Substitutions in a nanobody against an Oxalobacter STAS domain protein

The target is a STAS domain-containing protein from Oxalobacter: MSVSITSLSFSSAKEALKTGLEAIKGGQTAFDLGSITTTDSSSIAVMLAWQRAAKAASTPLQFLNTPDNILSLAALYGVTDLLGLPAPVNAHGEATH

The starting nanobody, numbered sequentially along its chain: QVQLVETGGGLVQAGGSLRLSCAASGNISSIKEMGWFRQAPGKQRELVAAILLFDVTVYADSVKGRFTISRDNTKGSVYLQMNSLKPEDTAVYYCAASLGFTANGEYDYWGRGTQVTVSS

Folding the sequences together gives this model.
Amino acid sequence: MSVSITSLSFSSAKEALKTGLEAIKGGQTAFDLGSITTTDSSSIAVMLAWQRAAKAASTPLQFLNTPDNILSLAALYGVTDLLGLPAPVNAHGEATH
Amino acid sequence: QVQLVETGGGLVQAGGSLRLSCAASGNISSIKEMGWFRQAPGKQRELVAAILLFDVTVYADSVKGRFTISRDNTKGSVYLQMNSLKPEDTAVYYCAASLGFTANGEYDYWGRGTQVTVSS
């Protein structure tokens, strides 16, 4: 039911994109991001590409256990809703929306 | 070292269009990410649009469908086509570039900005 994603930064972006697209084609509907420790804007680019592929395949895709830094970057880039993510929390652990 | 210079700002009537250009010079082959930010008087600087890895473009909700970011990789230039301008778009617009893929939304190099004023 879910796929665990362990790396999603620039150094792994190509491989993460490829393996995630194959998982979506194979009918996977959830990616667990809870093991990711290093994130950057390439994480957002890959996640957007994944959601676009899932939408084209009419297959829902959900991200589980999204790291706070990814939530912050998604909010910065205005893509929180497009990615299906919860609103980011501030430095005090409060939702900012 | 990278230097960024914005051009194309000015005064325009609501509903009008402007095209901003950002010329990059210096070590432009090292640039990984570029974007446009804006800051209105009394407000925090906010992202307008950026080009990320795989040429993925992102836009602030307030400008989606009206603004288009594009890039000329051979010149290290980035552009912002602004259509259907509103008085709320009045701000100083900054070009920004990063040598890495940003982890916190901070960019390494910034232009001095160009004023865009939209009159009603």

All structures and changes in binding here are computed, not measured.

Is V56I, in the binder's CDR2, an upgrade? Prediction: yes, an upgrade. Valine and isoleucine both rest against Ala45 and Leu48 on a target helix. Either suits this nonpolar patch, and the unchanged contacts do not explain the gain. This variant becomes the parent sequence, on which further substitutions are made.

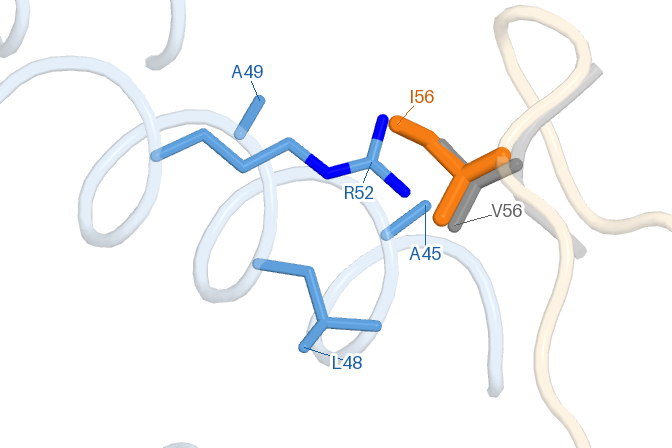
V56I beside target Ala45, Leu48, Ala49 and Arg52, with the old side chain gray, the new one orange and target residues blue. Here and below, any dashes link polar atoms that lie close in one sampled model; a bond that most other predictions lack is treated as absent in the text.

Does F54V, in CDR2, weaken the binder's hold? Prediction: yes, greatly. Phenylalanine lies against the target's helical Ala13 and Leu17, whereas the valine variant cannot be placed reliably on the target. Valine is probably too short to cover this hydrophobic surface. Phe54 stays.

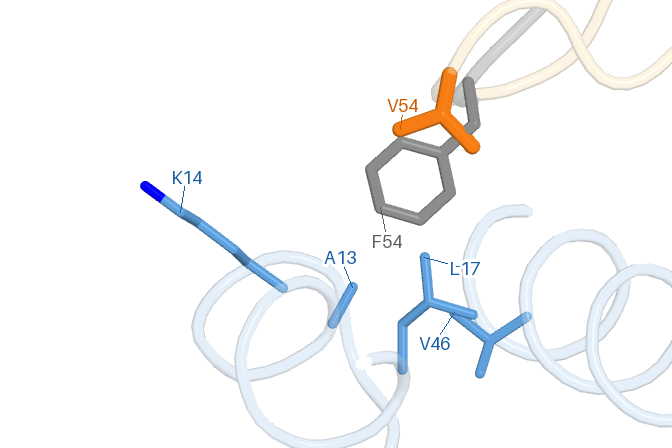
F54V with target Ala13, Lys14, Leu17 and Val46.

With F101W, in CDR3, is binding tighter, looser or the same? Prediction: tighter. Phenylalanine contacts the target's Phe10, Asp40 and Ser42. Tryptophan keeps the first two, and the binder's neighboring Thr102 gains a hydrogen bond to target Tyr77. The broader ring may cover these target loops better. W101 joins the parent sequence.

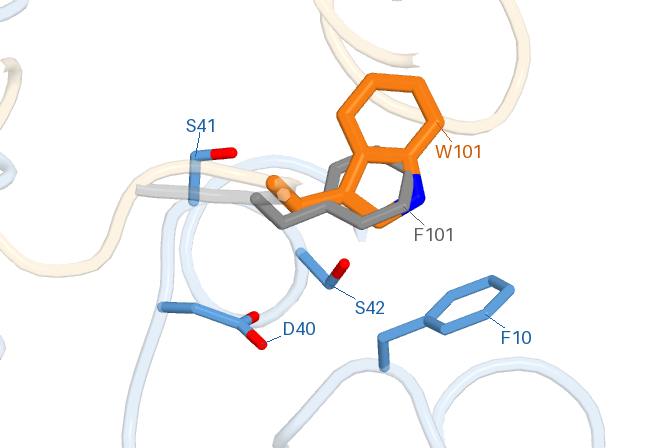
F101W with target Phe10, Asp40, Ser41 and Ser42.

Is N104S, in CDR3, an upgrade? Prediction: no, more of a sidegrade. Asparagine and serine both only graze the target's Leu73 and Leu76, so exchanging one polar group for another probably matters little. The parent sequence keeps Asn104.

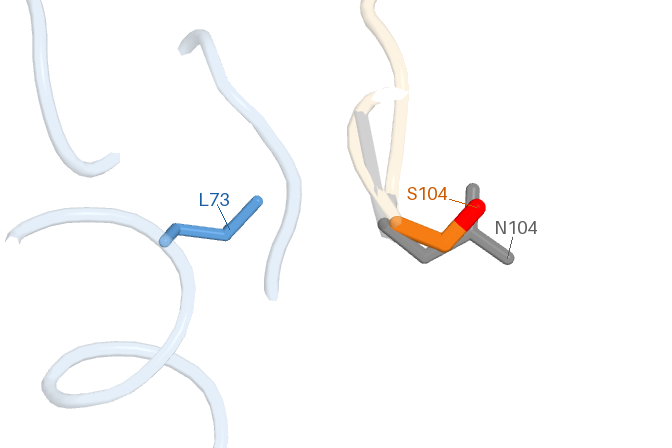
N104S near target Leu73.

Does G105Q, in CDR3, reduce the binder's grip? Prediction: yes, sharply. Glycine just brushes target Leu73, Leu76 and Tyr77. Glutamine settles against Leu76, but the binder's Val58 loses target Val79, and its Thr102 loses the hydrogen bond to Tyr77. Adding a side chain here may push the binder out of position. Gly105 remains.

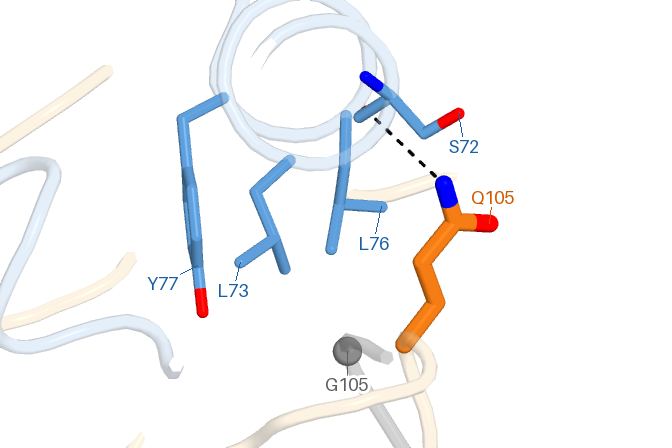
G105Q with target Ser72, Leu73, Leu76 and Tyr77.

What is the verdict on the reversal I56V: tighter, looser or the same? Prediction: about the same. Both residues touch target Ala45 and Leu48. Isoleucine's earlier advantage does not reappear in this parent sequence, suggesting that its extra carbon is dispensable. Ile56 is retained.

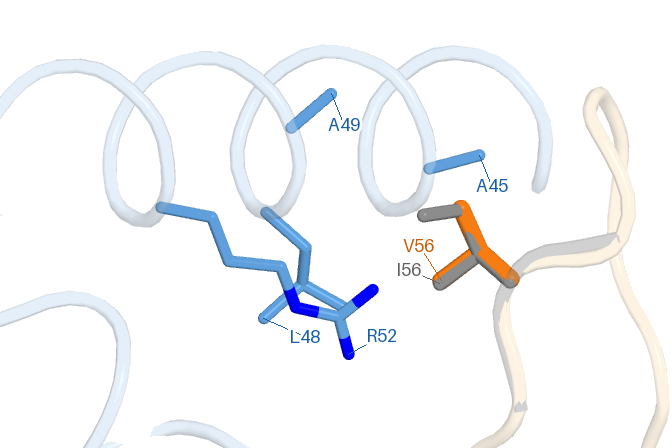
I56V with target Ala45, Leu48, Ala49 and Arg52.

Is T102P, in CDR3, an upgrade? Prediction: yes, it is. Threonine makes two hydrogen bonds with target Ser41 and one with Tyr77; proline keeps only the backbone-to-backbone bond with Ser41. Elsewhere on the binder, Glu33 gains packing against target Tyr77 and Ala103 against Asp40, while Ala50 loses touch with Tyr77. Proline restricts the backbone, and may hold the loop in a shape that outweighs the lost bonds. This becomes the parent sequence.

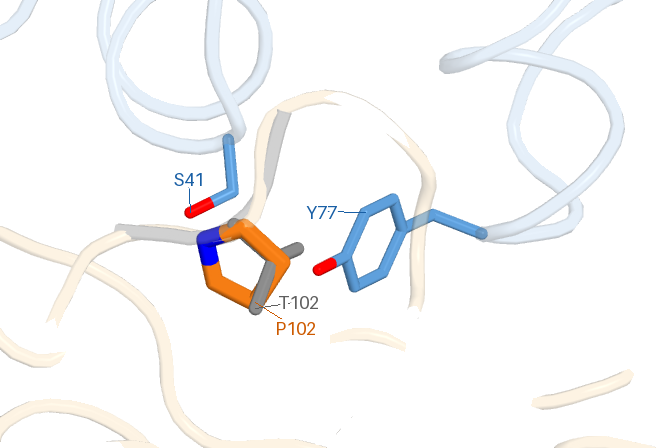
T102P with target Ser41 and Tyr77.

Does L52F, in CDR2, loosen the hold? Prediction: yes, considerably. Leucine nestles against the target's Ile44, Ala45 and Tyr77. Phenylalanine keeps these and reaches Leu48, but the binder's Glu33 and Val58 both stop packing against Tyr77. The ring seems too bulky for this site, gaining a contact at its neighbors' expense. Leu52 stays.

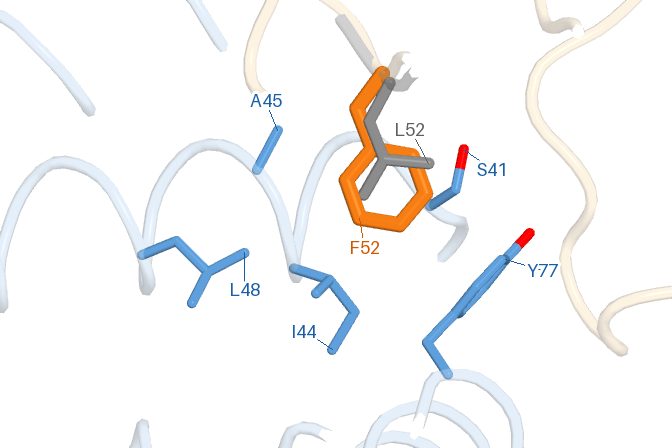
L52F with target Ser41, Ile44, Ala45, Leu48 and Tyr77.

Does V58R, in CDR2, make binding tighter, looser or the same? Prediction: much looser. Valine sits against target Tyr77 and Val79, and with arginine no dependable bound arrangement emerges. A long, charged side chain is probably hard to accommodate on this nonpolar surface. The parent sequence keeps Val58.

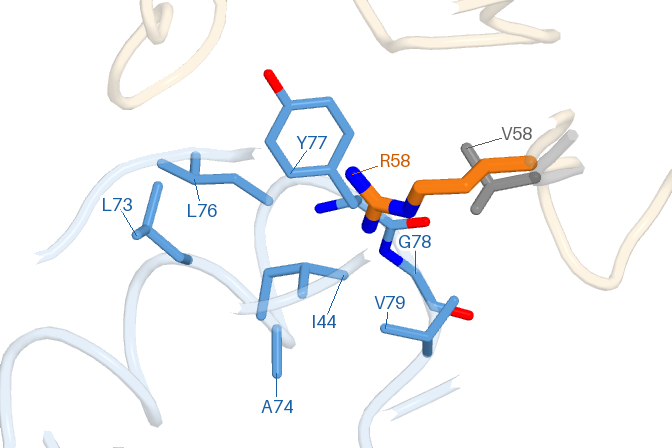
V58R laid onto the parent's pose, with target Ile44, Leu73, Leu76, Tyr77 and Val79 among the residues drawn.

Is P102G an upgrade? Prediction: no, a steep downgrade. Proline's backbone bonds to target Ser41, while the glycine variant's placement is uncertain. Glycine has the backbone atoms to make that bond, so its flexibility is a plausible cause. Pro102 remains.

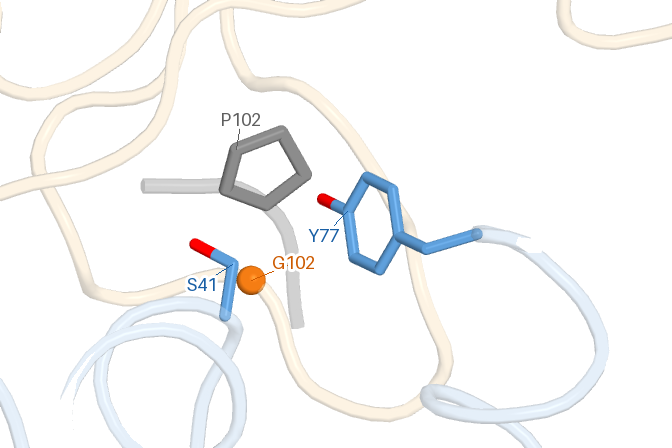
P102G with target Ser41 and Tyr77.

Does N104L weaken the hold? Prediction: no, the hold is essentially unaffected. Leucine could in principle suit the target's Leu73 and Leu76, but it skims them just as asparagine does. The position appears too peripheral for hydrophobicity to help. Asn104 stays.

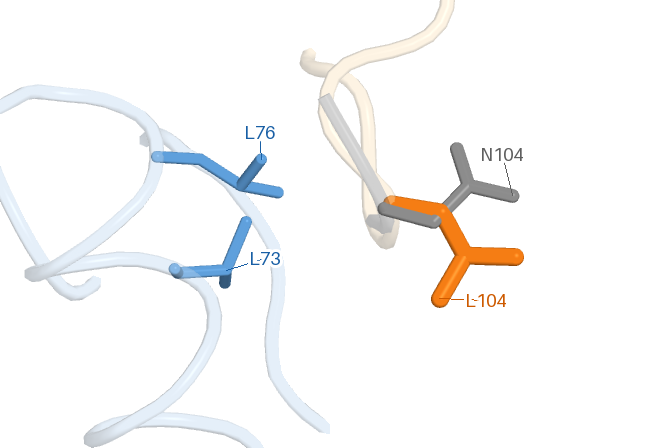
N104L near target Leu73 and Leu76.

With Pro102 now in the binder, is I56V tighter, looser or the same? Prediction: about the same. Valine again preserves isoleucine's contacts with target Ala45 and Leu48, so this patch seems to accept either branched side chain. The parent sequence keeps Ile56.

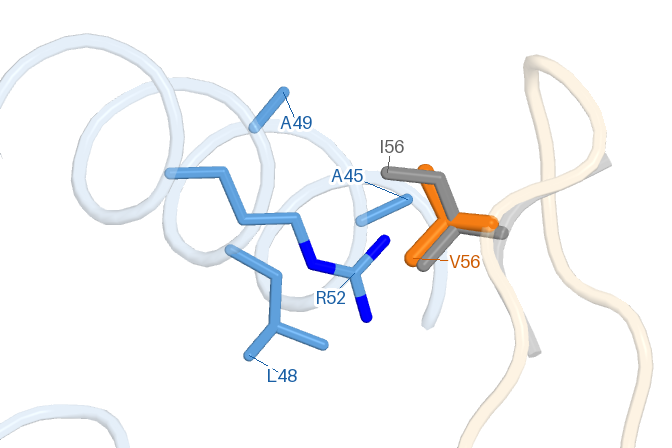
I56V in the Pro102 binder, with target Ala45, Leu48, Ala49 and Arg52.

Is L52D an upgrade? Prediction: no, a major downgrade. Leucine's packing against target Ile44, Ala45 and Tyr77 gives way to a model with no trustworthy binding position. Aspartate would probably have to shed water and bury its charge among nonpolar groups. Together with the phenylalanine variant, this suggests that both size and chemistry matter. Leu52 is retained.

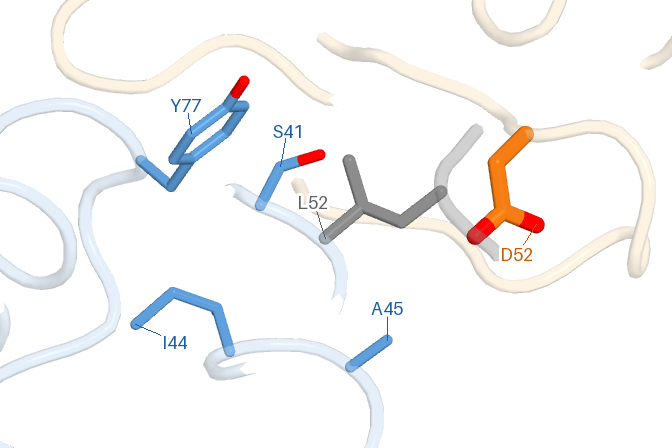
L52D laid onto the parent's pose, with target Ser41, Ile44, Ala45 and Tyr77.

Does Y59K, in CDR2, reduce the binder's grip? Prediction: no, it is largely unchanged. Tyrosine only brushes target Gly78, and lysine is similarly marginal beside Tyr77 and Gly78. The charge is probably tolerated because it stays outside the packed interface. Tyr59 stays.

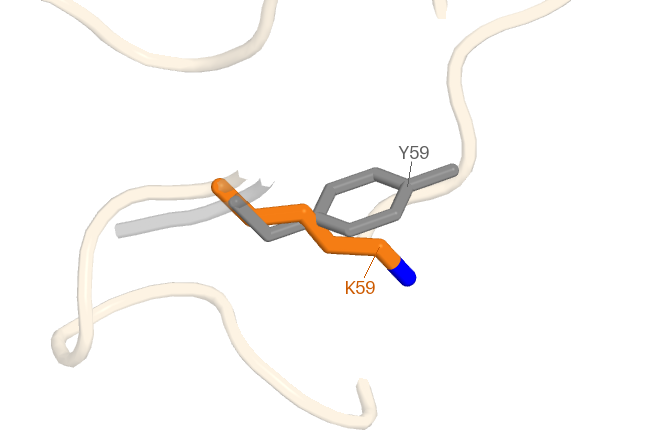
Y59K, with no target residue close enough to be drawn.

What is the verdict on W101H: tighter, looser or the same? Prediction: far looser. Tryptophan contacts target Phe10 and Asp40, whereas histidine keeps only Asp40. Its smaller, more polar ring apparently cannot supply the packing against Phe10 that phenylalanine and tryptophan both provide. Trp101 remains.

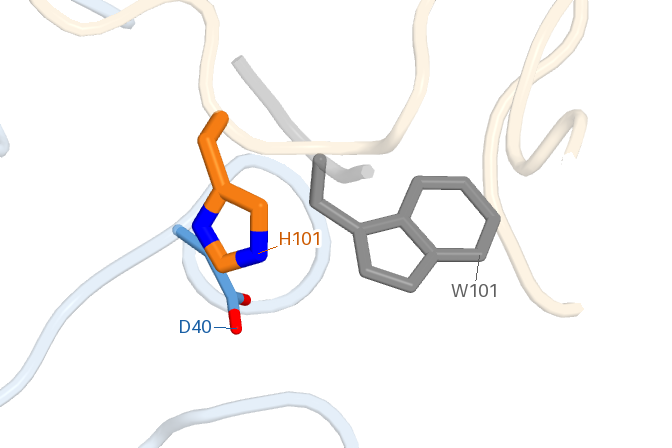
W101H near target Asp40, with the old binder laid onto the new pose.

Is P102K an upgrade? Prediction: no, a large downgrade. Lysine preserves proline's backbone bond to target Ser41, but the binder's Glu33 no longer packs against target Tyr77, nor its Ala103 against Asp40. The bond alone is evidently insufficient, and proline's shaping of the loop may be what counts. Pro102 stays.

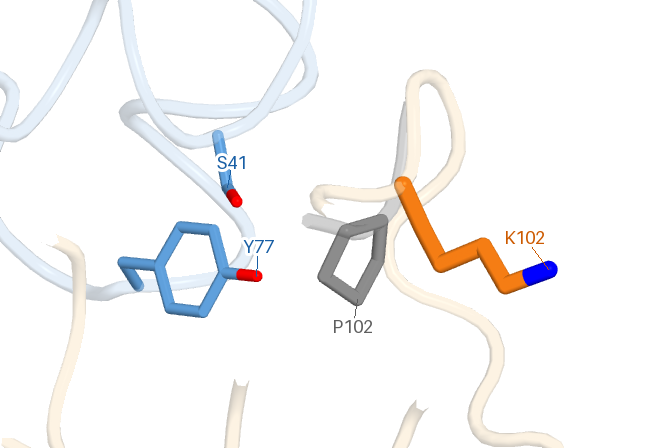
P102K with target Ser41 and Tyr77.

The best design overall carries V56I, F101W and T102P. It is predicted to bind far better than the starting nanobody, with a confidently modelled interface. Its sequence is: QVQLVETGGGLVQAGGSLRLSCAASGNISSIKEMGWFRQAPGKQRELVAAILLFDITVYADSVKGRFTISRDNTKGSVYLQMNSLKPEDTAVYYCAASLGWPANGEYDYWGRGTQVTVSS

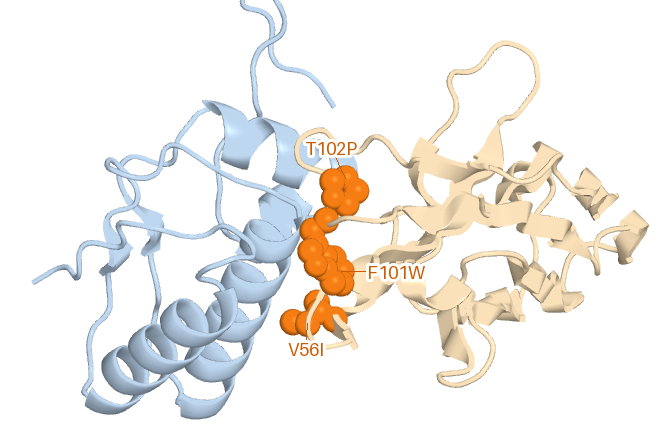
The final complex, with the target pale blue, the binder pale orange and side chains that differ from the start as orange spheres.

For this target, the predictions favor well-fitted hydrophobic side chains in CDR2. Binder position 52 suits leucine against target Ile44, Ala45 and Tyr77, and position 54 suits phenylalanine against Ala13 and Leu17. Position 56 accepts isoleucine or valine against Ala45 and Leu48, and position 58 suits valine against Tyr77 and Val79. The binder's Glu33, which hydrogen-bonds to target Ser41 and Tyr77, and its Leu47 and Leu53 also contribute contacts, though none is varied here.

In CDR3, the predictions favor a large aromatic at 101, preferably tryptophan, against target Phe10 and Asp40. They also favor proline at 102, with its backbone bonded to target Ser41, and glycine at 105. Binder positions 59 and 104 tolerate the substitutions tried, without gain.

The changes predicted to cost most are aspartate or phenylalanine at 52, valine at 54, arginine at 58, histidine at 101, glycine or lysine at 102, and glutamine at 105. In these models, a new contact is a poor bargain when it comes with the loss of others around the target's Tyr77.